Student: The target is monomethylamine corrinoid protein 2 (mtmC2) from Methanosarcina mazei: MTNTEIFNKLTNAIVTQDIAGCAKLTQEALDAGISPLDIITKGLSPGMKIIGDKFEAAEIFLPQIMMSGKAMSSAMEILTPELEKTKVEGEEGTGLAITFVAEGDIHDIGHRLVTTMLGANGFDILDLGVDVLNETVIEEAAKRKGQKIILVGSALMTTSMLGQKDLMDRLREENLRDSVKCMFGGAPVSDKWIDEIGADATAENAAEAAKVALNVMK

The starting antibody Fv, numbered sequentially along each chain, is: VH: QVQLVQSGAEVKKPGASVKVSCKASGYTFTRYYMNWVRQAPGQGLEWIGIIYPSGGSTWYDQKFKDRVTITVDKSTSTAYMELSSLRSEDTAVYYCARLPYRFGSPYAMDYWGQGTLVTVSS VL: EIVLTQSPATLSLSPGERATLSCRASQSVDSYGNSYMNWFQQKPGQPPKLLIHDASNRATGVPSRFSGSGSGTDFTLTISSLEPEDFAVYFCQQYSNWPYTFGGGTKVEIK

Backbone model:
Amino acid sequence: MTNTEIFNKLTNAIVTQDIAGCAKLTQEALDAGISPLDIITKGLSPGMKIIGDKFEAAEIFLPQIMMSGKAMSSAMEILTPELEKTKVEGEEGTGLAITFVAEGDIHDIGHRLVTTMLGANGFDILDLGVDVLNETVIEEAAKRKGQKIILVGSALMTTSMLGQKDLMDRLREENLRDSVKCMFGGAPVSDKWIDEIGADATAENAAEAAKVALNVMK
Amino acid sequence: QVQLVQSGAEVKKPGASVKVSCKASGYTFTRYYMNWVRQAPGQGLEWIGIIYPSGGSTWYDQKFKDRVTITVDKSTSTAYMELSSLRSEDTAVYYCARLPYRFGSPYAMDYWGQGTLVTVSS
Amino acid sequence: EIVLTQSPATLSLSPGERATLSCRASQSVDSYGNSYMNWFQQKPGQPPKLLIHDASNRATGVPSRFSGSGSGTDFTLTISSLEPEDFAVYFCQQYSNWPYTFGGGTKVEIK
């Protein structure tokens, strides 16, 4: 079986919500010598994009996205230990990534992938989960003033984006803005919005998010 | 019971300012956005802006950006809207309205205050 | 800014008749499998009251004679059999993007 055939099968397992098959194919891909990063970026992530596009087009609904997310999670349970083996030994800490999903939002599919990719790229992780109040994020950052920190959050809709602006406003009020880097993602988030609220970066997907975060923390 | 109780009617001269209050009860004030919307006599509804009460951050329609300030007092669960440099066309009923933003709730202004008539006349 | 155009401006009907109210958006208000369009009822001297959220979902306590439909740019509020208390002004409202905007309203009045 060619690498392209394995990637297509992985993509299809995500799209068809085949949780057990996705895990099996992931292990088979590892056994065939395919890198964990290639499995994610060439097999699994394209499946999540197809599912996201179908949801946006009203071809599927929330339960199907959640089941595709579970298939992705089962693959990531296999891949995360393998990604950790590729960490560069001896490098000074990349920093702490405090990851969260905005208050009022419980969709964690992209959040878990972003968190995993950040960890795989050398970040220490504090995963605050979903439906996270800005006050909680501020408290965790204040406890760690002086450390190398990136805040990584998401919003799905325009009503959620006011929470991102509020977090930036609060960081400035608390004299924490210069203590942290801030990265936001989500479908409505644009470079113009990032500039408007005075954040540091955005990214289109989880693999890009890890790369952008590394660059921002340099 | 969710209630939004607004301050009483006001009569103002052109160039003055007005500050309308909206006291919330029956829900967790900091977990809902607060909107301000106005309605001129015999006219439709016009959205002014929104506040996130937990942190105080706001976003205003550009038509009002230079003249409006929306604030909250979390300790009294009260929102305020101040409109400055009043003109006769600012004569309207001003409403506060809460907005859920949590997944699983309707994304709609589900509870409104009773309205505050602001009359601007020379 | 998303402009909402409601038609007709006035709808003169008798109790028991079907009312059909239209709202057209200047651009799509759809995203993530949802239509970000709401409907409000307003009676004289009262604040607006939420009827329909997200195009088709009745708010709590709203009678089943009210229904909403549509997607993208074209939305409809239907009152299957008008009751005396249904003679009011009806507004559509989008929350797809800031600023939030309302339609000009449709007045449903007794013939």

Tutor: Every structure and outcome here is a computed prediction, with no laboratory measurement behind it.

Student: True or false: binding strengthens with asparagine in place of heavy Tyr33, lysine in place of light Tyr32 and glutamate in place of light Tyr95.

Tutor: False; predicted binding gets far weaker. In the parent sequence, heavy Tyr33 hydrogen-bonds to target Thr159's backbone and rests against Leu162, while light Tyr32 meets target Phe55 and Ala187. Light Tyr95 only grazes the surface. Losing these rings plausibly hurts, but this candidate cannot be placed reliably.

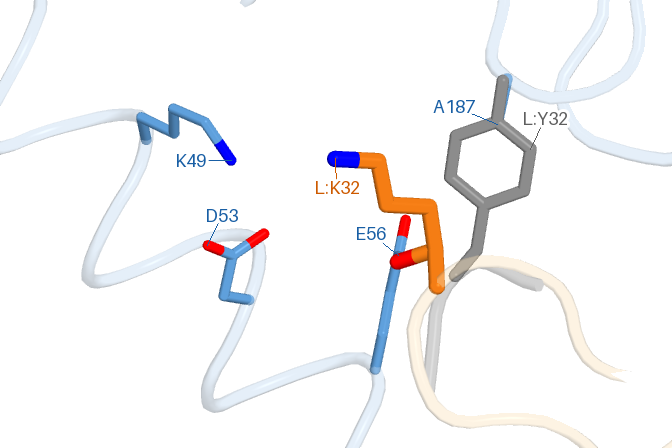
Lysine in place of light Tyr32, old binder overlaid on the new pose, with the old side chain gray, the new orange, and target Lys49, Asp53, Glu56 and Ala187 blue. Dashes in these pictures mark polar contacts in a single prediction; a bond that most other predictions lack is treated as absent in the text.

Student: Is the interaction reinforced by aspartate in place of heavy Gly104, phenylalanine in place of heavy Met109 and isoleucine in place of heavy Tyr111?

Tutor: Yes, reinforcement is predicted, and this becomes the parent sequence. None of these CDR-H3 positions steadily touches the target, before or after, so contacts don't explain the gain.

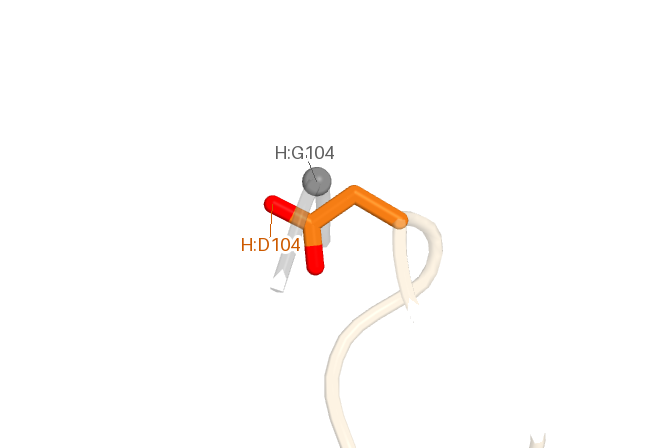
Aspartate in place of heavy Gly104, with no target residue close enough to draw.

Student: Does binding get worse or better with threonine in place of heavy Tyr101, asparagine in place of heavy Arg102 and leucine in place of heavy Phe103?

Tutor: Far worse, by prediction. Threonine keeps the hydrogen bond to target Glu103, and leucine still meets target Ile106, but neutral asparagine loses arginine's salt bridge to target Asp131. That loss is a plausible cause, though two rings disappear with it.

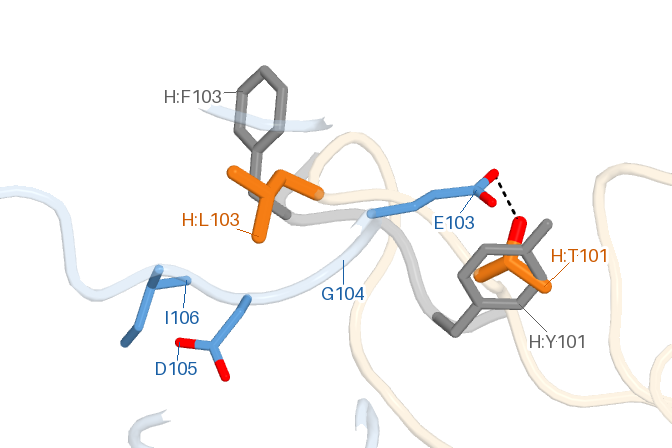
Leucine and threonine in place of heavy Phe103 and Tyr101, overlaid near target Glu103, Gly104, Asp105 and Ile106.

Student: Would glutamate in place of heavy Thr58, with glycine in place of heavy Asp104, help or hurt?

Tutor: It is predicted to hurt. Heavy position 58 bonds to target Lys165 through its backbone with either side chain, and heavy 104 still lacks steady contact. The cause is unclear.

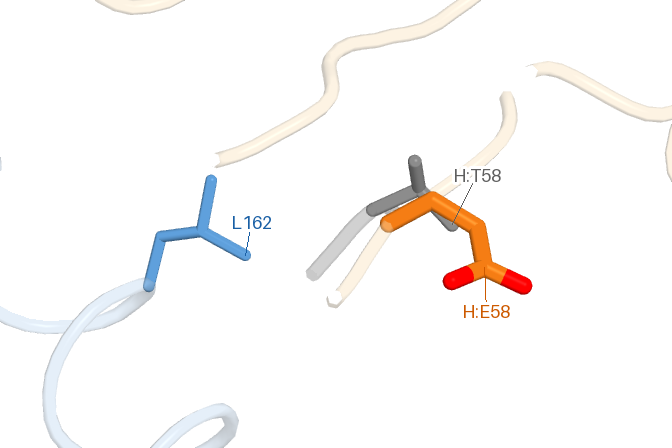
Glutamate in place of heavy Thr58, near target Leu162.

Student: Is stronger binding predicted with tyrosine in place of heavy Trp59, leucine in place of heavy Tyr60 and glycine in place of heavy Asp104?

Tutor: No, predicted binding is comparable, so the parent sequence stays. Heavy position 59, in CDR-H2, trades a hydrogen bond to target Glu196 for packing against Trp193, perhaps an even exchange. The other two positions make no lasting contact.

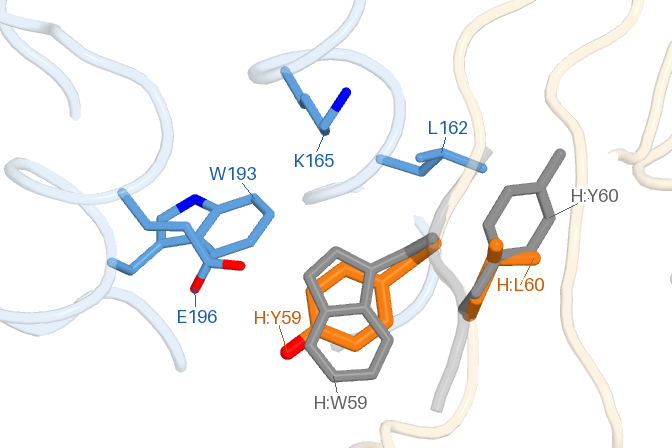
Tyrosine and leucine in place of heavy Trp59 and Tyr60, near target Trp193 and Glu196.

Student: True or false: asparagine in place of heavy Phe103, with histidine in place of light Tyr95, strengthens binding.

Tutor: False; modelled binding is essentially unchanged, and neither is kept. Asparagine exchanges hydrophobic contact with target Ile106 for hydrogen bonds to target Gly104, Asp105 and His107, while histidine loses a backbone bond to target Thr158. Gains may offset losses.

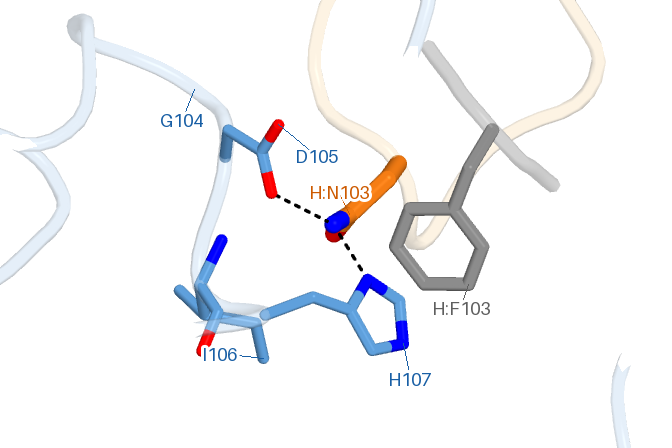
Asparagine in place of heavy Phe103, near target Gly104, Asp105, Ile106 and His107.

Student: Is the interaction reinforced by tyrosine, leucine and glycine in place of heavy Trp59, Tyr60 and Asp104, plus tyrosine in place of light Trp98?

Tutor: Yes, the prediction improves, and all four carry forward. The heavy changes alone are neutral, so light Tyr98 makes the difference in this setting. This CDR-L3 position leaves target Leu162 but stays against Trp193, while heavy Tyr59 lies against target Lys165, Trp193 and Glu196, hydrogen-bonding to the last. The smaller light-chain ring may let both tyrosines settle.

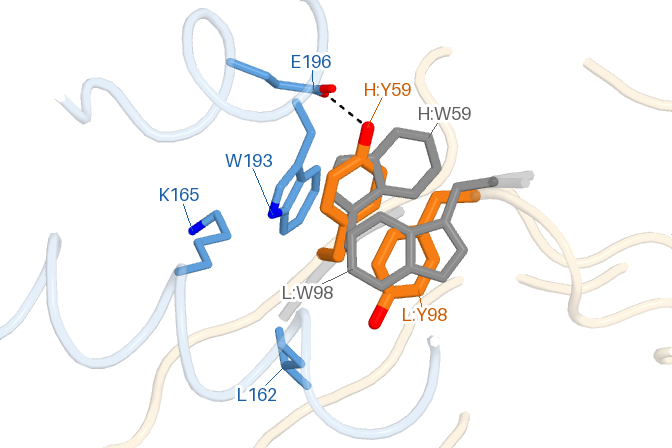
Tyrosines in place of heavy Trp59 and light Trp98, near target Leu162, Lys165, Trp193 and Glu196.

Student: Does binding get worse or better with lysine, histidine and valine in place of heavy Ser54, Gly55 and Tyr107, plus histidine in place of light Tyr36?

Tutor: The prediction is far worse, with no dependable arrangement of the complex. Beforehand, heavy Tyr107 and light Tyr36 cover target Thr159 and Thr158, while heavy Ser54 and Gly55 skim the surface. Lost packing or added CDR-H2 bulk could be responsible.

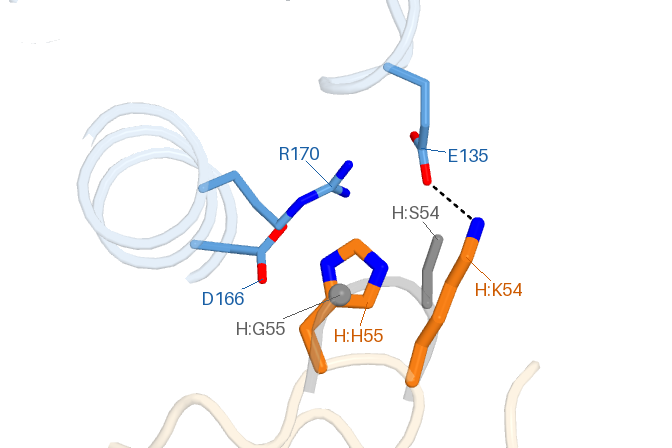
Lysine and histidine in place of heavy Ser54 and Gly55, with target Glu135, Asp166 and Arg170.

Student: Would tryptophan in place of heavy Tyr59, tyrosine in place of heavy Leu60 and histidine in place of light Asn97 help or hurt?

Tutor: Hurt, the prediction says. Tryptophan keeps tyrosine's partners, and the other positions have no steady ones. Elsewhere, heavy Tyr101 loses its backbone bond to target Thr159, and heavy Arg102 a salt bridge to target Glu103. The fit may shift, but no single change can be blamed.

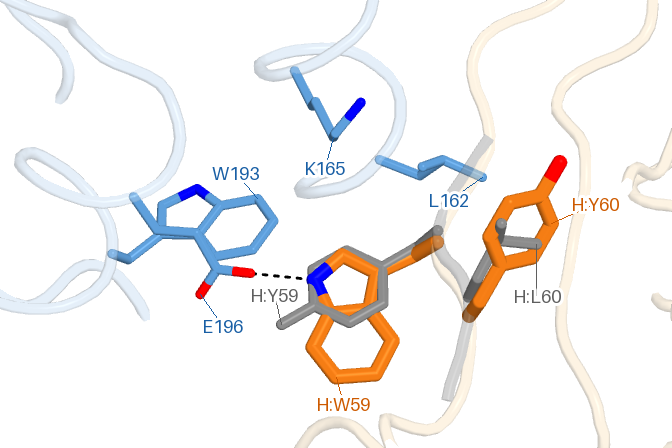
Tryptophan and tyrosine in place of heavy Tyr59 and Leu60, near target Lys165, Trp193 and Glu196.

Student: Is stronger binding predicted with asparagine, arginine and threonine in place of light Ser31, Asn34 and Ser35?

Tutor: No, computed binding is comparable, and the parent sequence stands. These CDR-L1 positions start without steady contacts. Asparagine now brushes target Thr158, Ala187 and Pro188, and arginine target Glu56 and Met157, probably too lightly to matter.

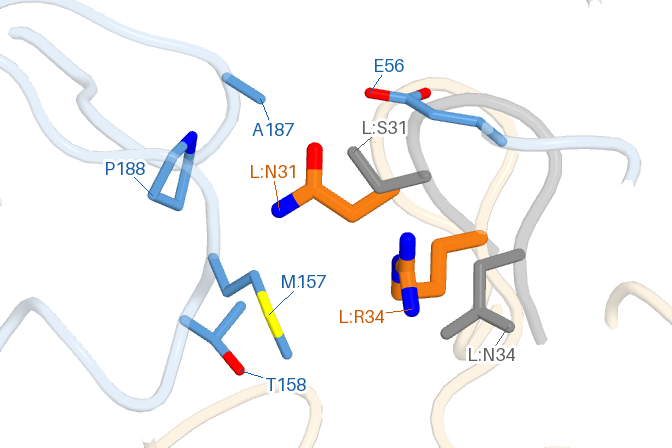
Asparagine and arginine in place of light Ser31 and Asn34, overlaid near target Glu56, Met157, Thr158 and Pro188.

Student: True or false: lysine in place of light Asn34, with threonine in place of light Ser35, strengthens binding.

Tutor: False; predicted binding hardly moves, so neither is adopted. Lysine only grazes target Met157 and threonine finds no steady partner, suggesting that positive charge here adds little.

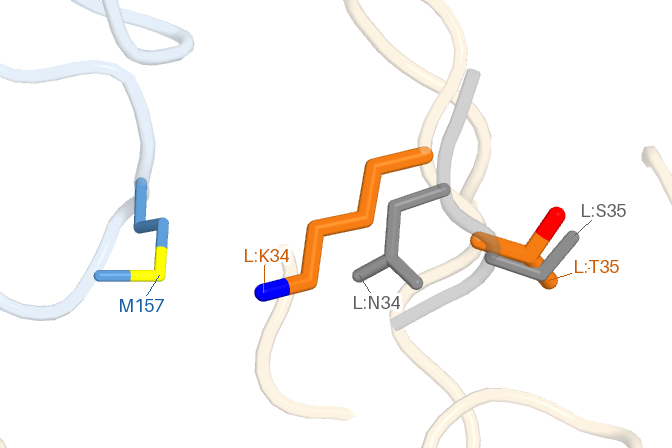
Lysine and threonine in place of light Asn34 and Ser35, overlaid near target Met157.

Student: Is the interaction reinforced by arginine, threonine and leucine in place of light Asn34, Ser35 and Gln93?

Tutor: No, it is expected to stay as is, and the parent sequence remains. Arginine again skims target Met157, while light position 93, in CDR-L3, makes no regular contact with either side chain.

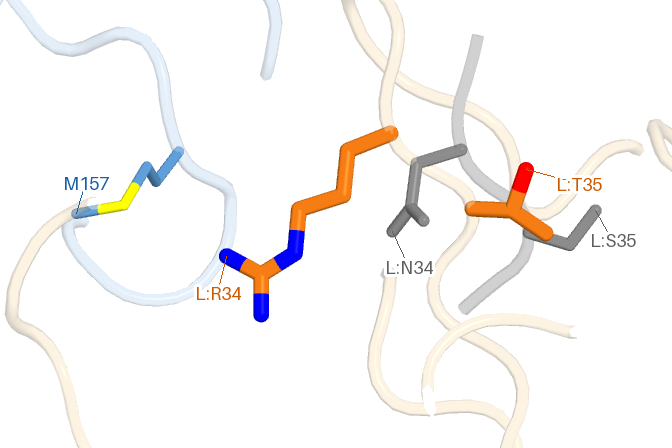
Arginine and threonine in place of light Asn34 and Ser35, near target Met157.

Student: Does binding get worse or better with aspartate in place of heavy Gly104, plus arginine, threonine and histidine in place of light Asn34, Ser35 and Gln93?

Tutor: Better, by prediction, and all four join the parent sequence. Comparison with the previous candidate points to heavy Asp104, light His93 or both, though neither steadily touches the target. Light Tyr36 and Tyr95 gain hydrogen bonds with target Thr158, so the effect may come through loop shape.

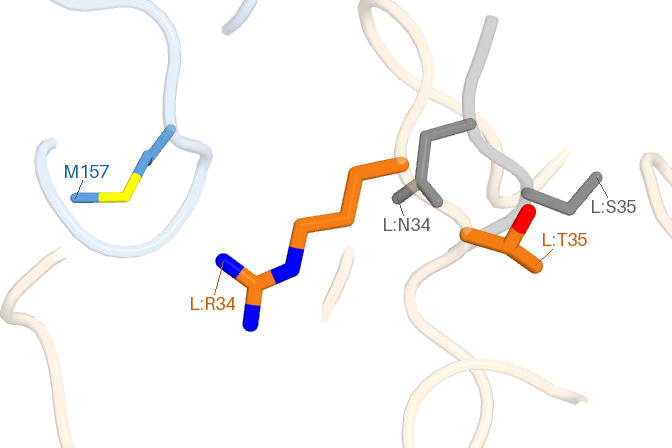
Arginine and threonine in place of light Asn34 and Ser35, beside target Met157.

Student: Would histidine in place of light Ser96 help or hurt?

Tutor: It is expected to hurt. Either residue merely brushes target Thr158, but light Tyr36 loses its bond to that residue's backbone, and heavy Tyr59 and light Tyr32 lose some packing. The bulkier ring may disturb the fit.

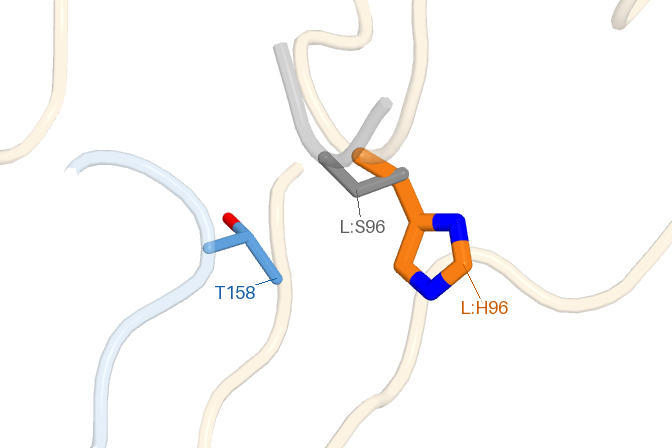
Histidine in place of light Ser96, near target Thr158.

Student: Which candidate is best overall?

Tutor: The one introducing light His93, predicted to bind far better than the start: VH: QVQLVQSGAEVKKPGASVKVSCKASGYTFTRYYMNWVRQAPGQGLEWIGIIYPSGGSTYLDQKFKDRVTITVDKSTSTAYMELSSLRSEDTAVYYCARLPYRFDSPYAFDIWGQGTLVTVSS VL: EIVLTQSPATLSLSPGERATLSCRASQSVDSYGRTYMNWFQQKPGQPPKLLIHDASNRATGVPSRFSGSGSGTDFTLTISSLEPEDFAVYFCHQYSNYPYTFGGGTKVEIK

It carries heavy Tyr59, Leu60, Asp104, Phe109 and Ile111, and light Arg34, Thr35, His93 and Tyr98.

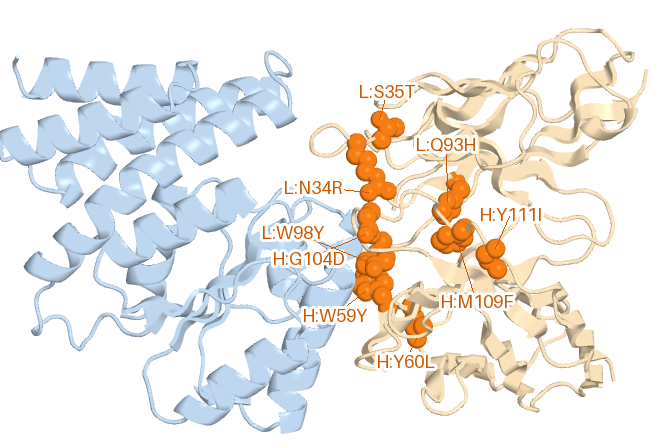
The final complex, target pale blue and binder pale orange, with side chains differing from the start as orange spheres.

Student: What does this target want from a binder?

Tutor: The predictions favor tyrosines, which combine flat packing surfaces with hydrogen bonding. Heavy Tyr33 and light Tyr36 and Tyr95 engage target Thr158 and Thr159; heavy Tyr59 and light Tyr98 meet target Trp193; heavy Tyr52 and Tyr101 bond to target Glu103; and light Tyr32 covers target Phe55. Heavy Ile50 supplies hydrophobic contact with target Leu162, and heavy Arg102 a positive partner for target Asp131.

Heavy 103 and light 34 appear tolerant, and positions without direct contact can matter. The predictions disfavor histidine at light 96 and, judging only from combined changes, stripping interface tyrosines, neutralizing heavy Arg102 or enlarging heavy Ser54 and Gly55.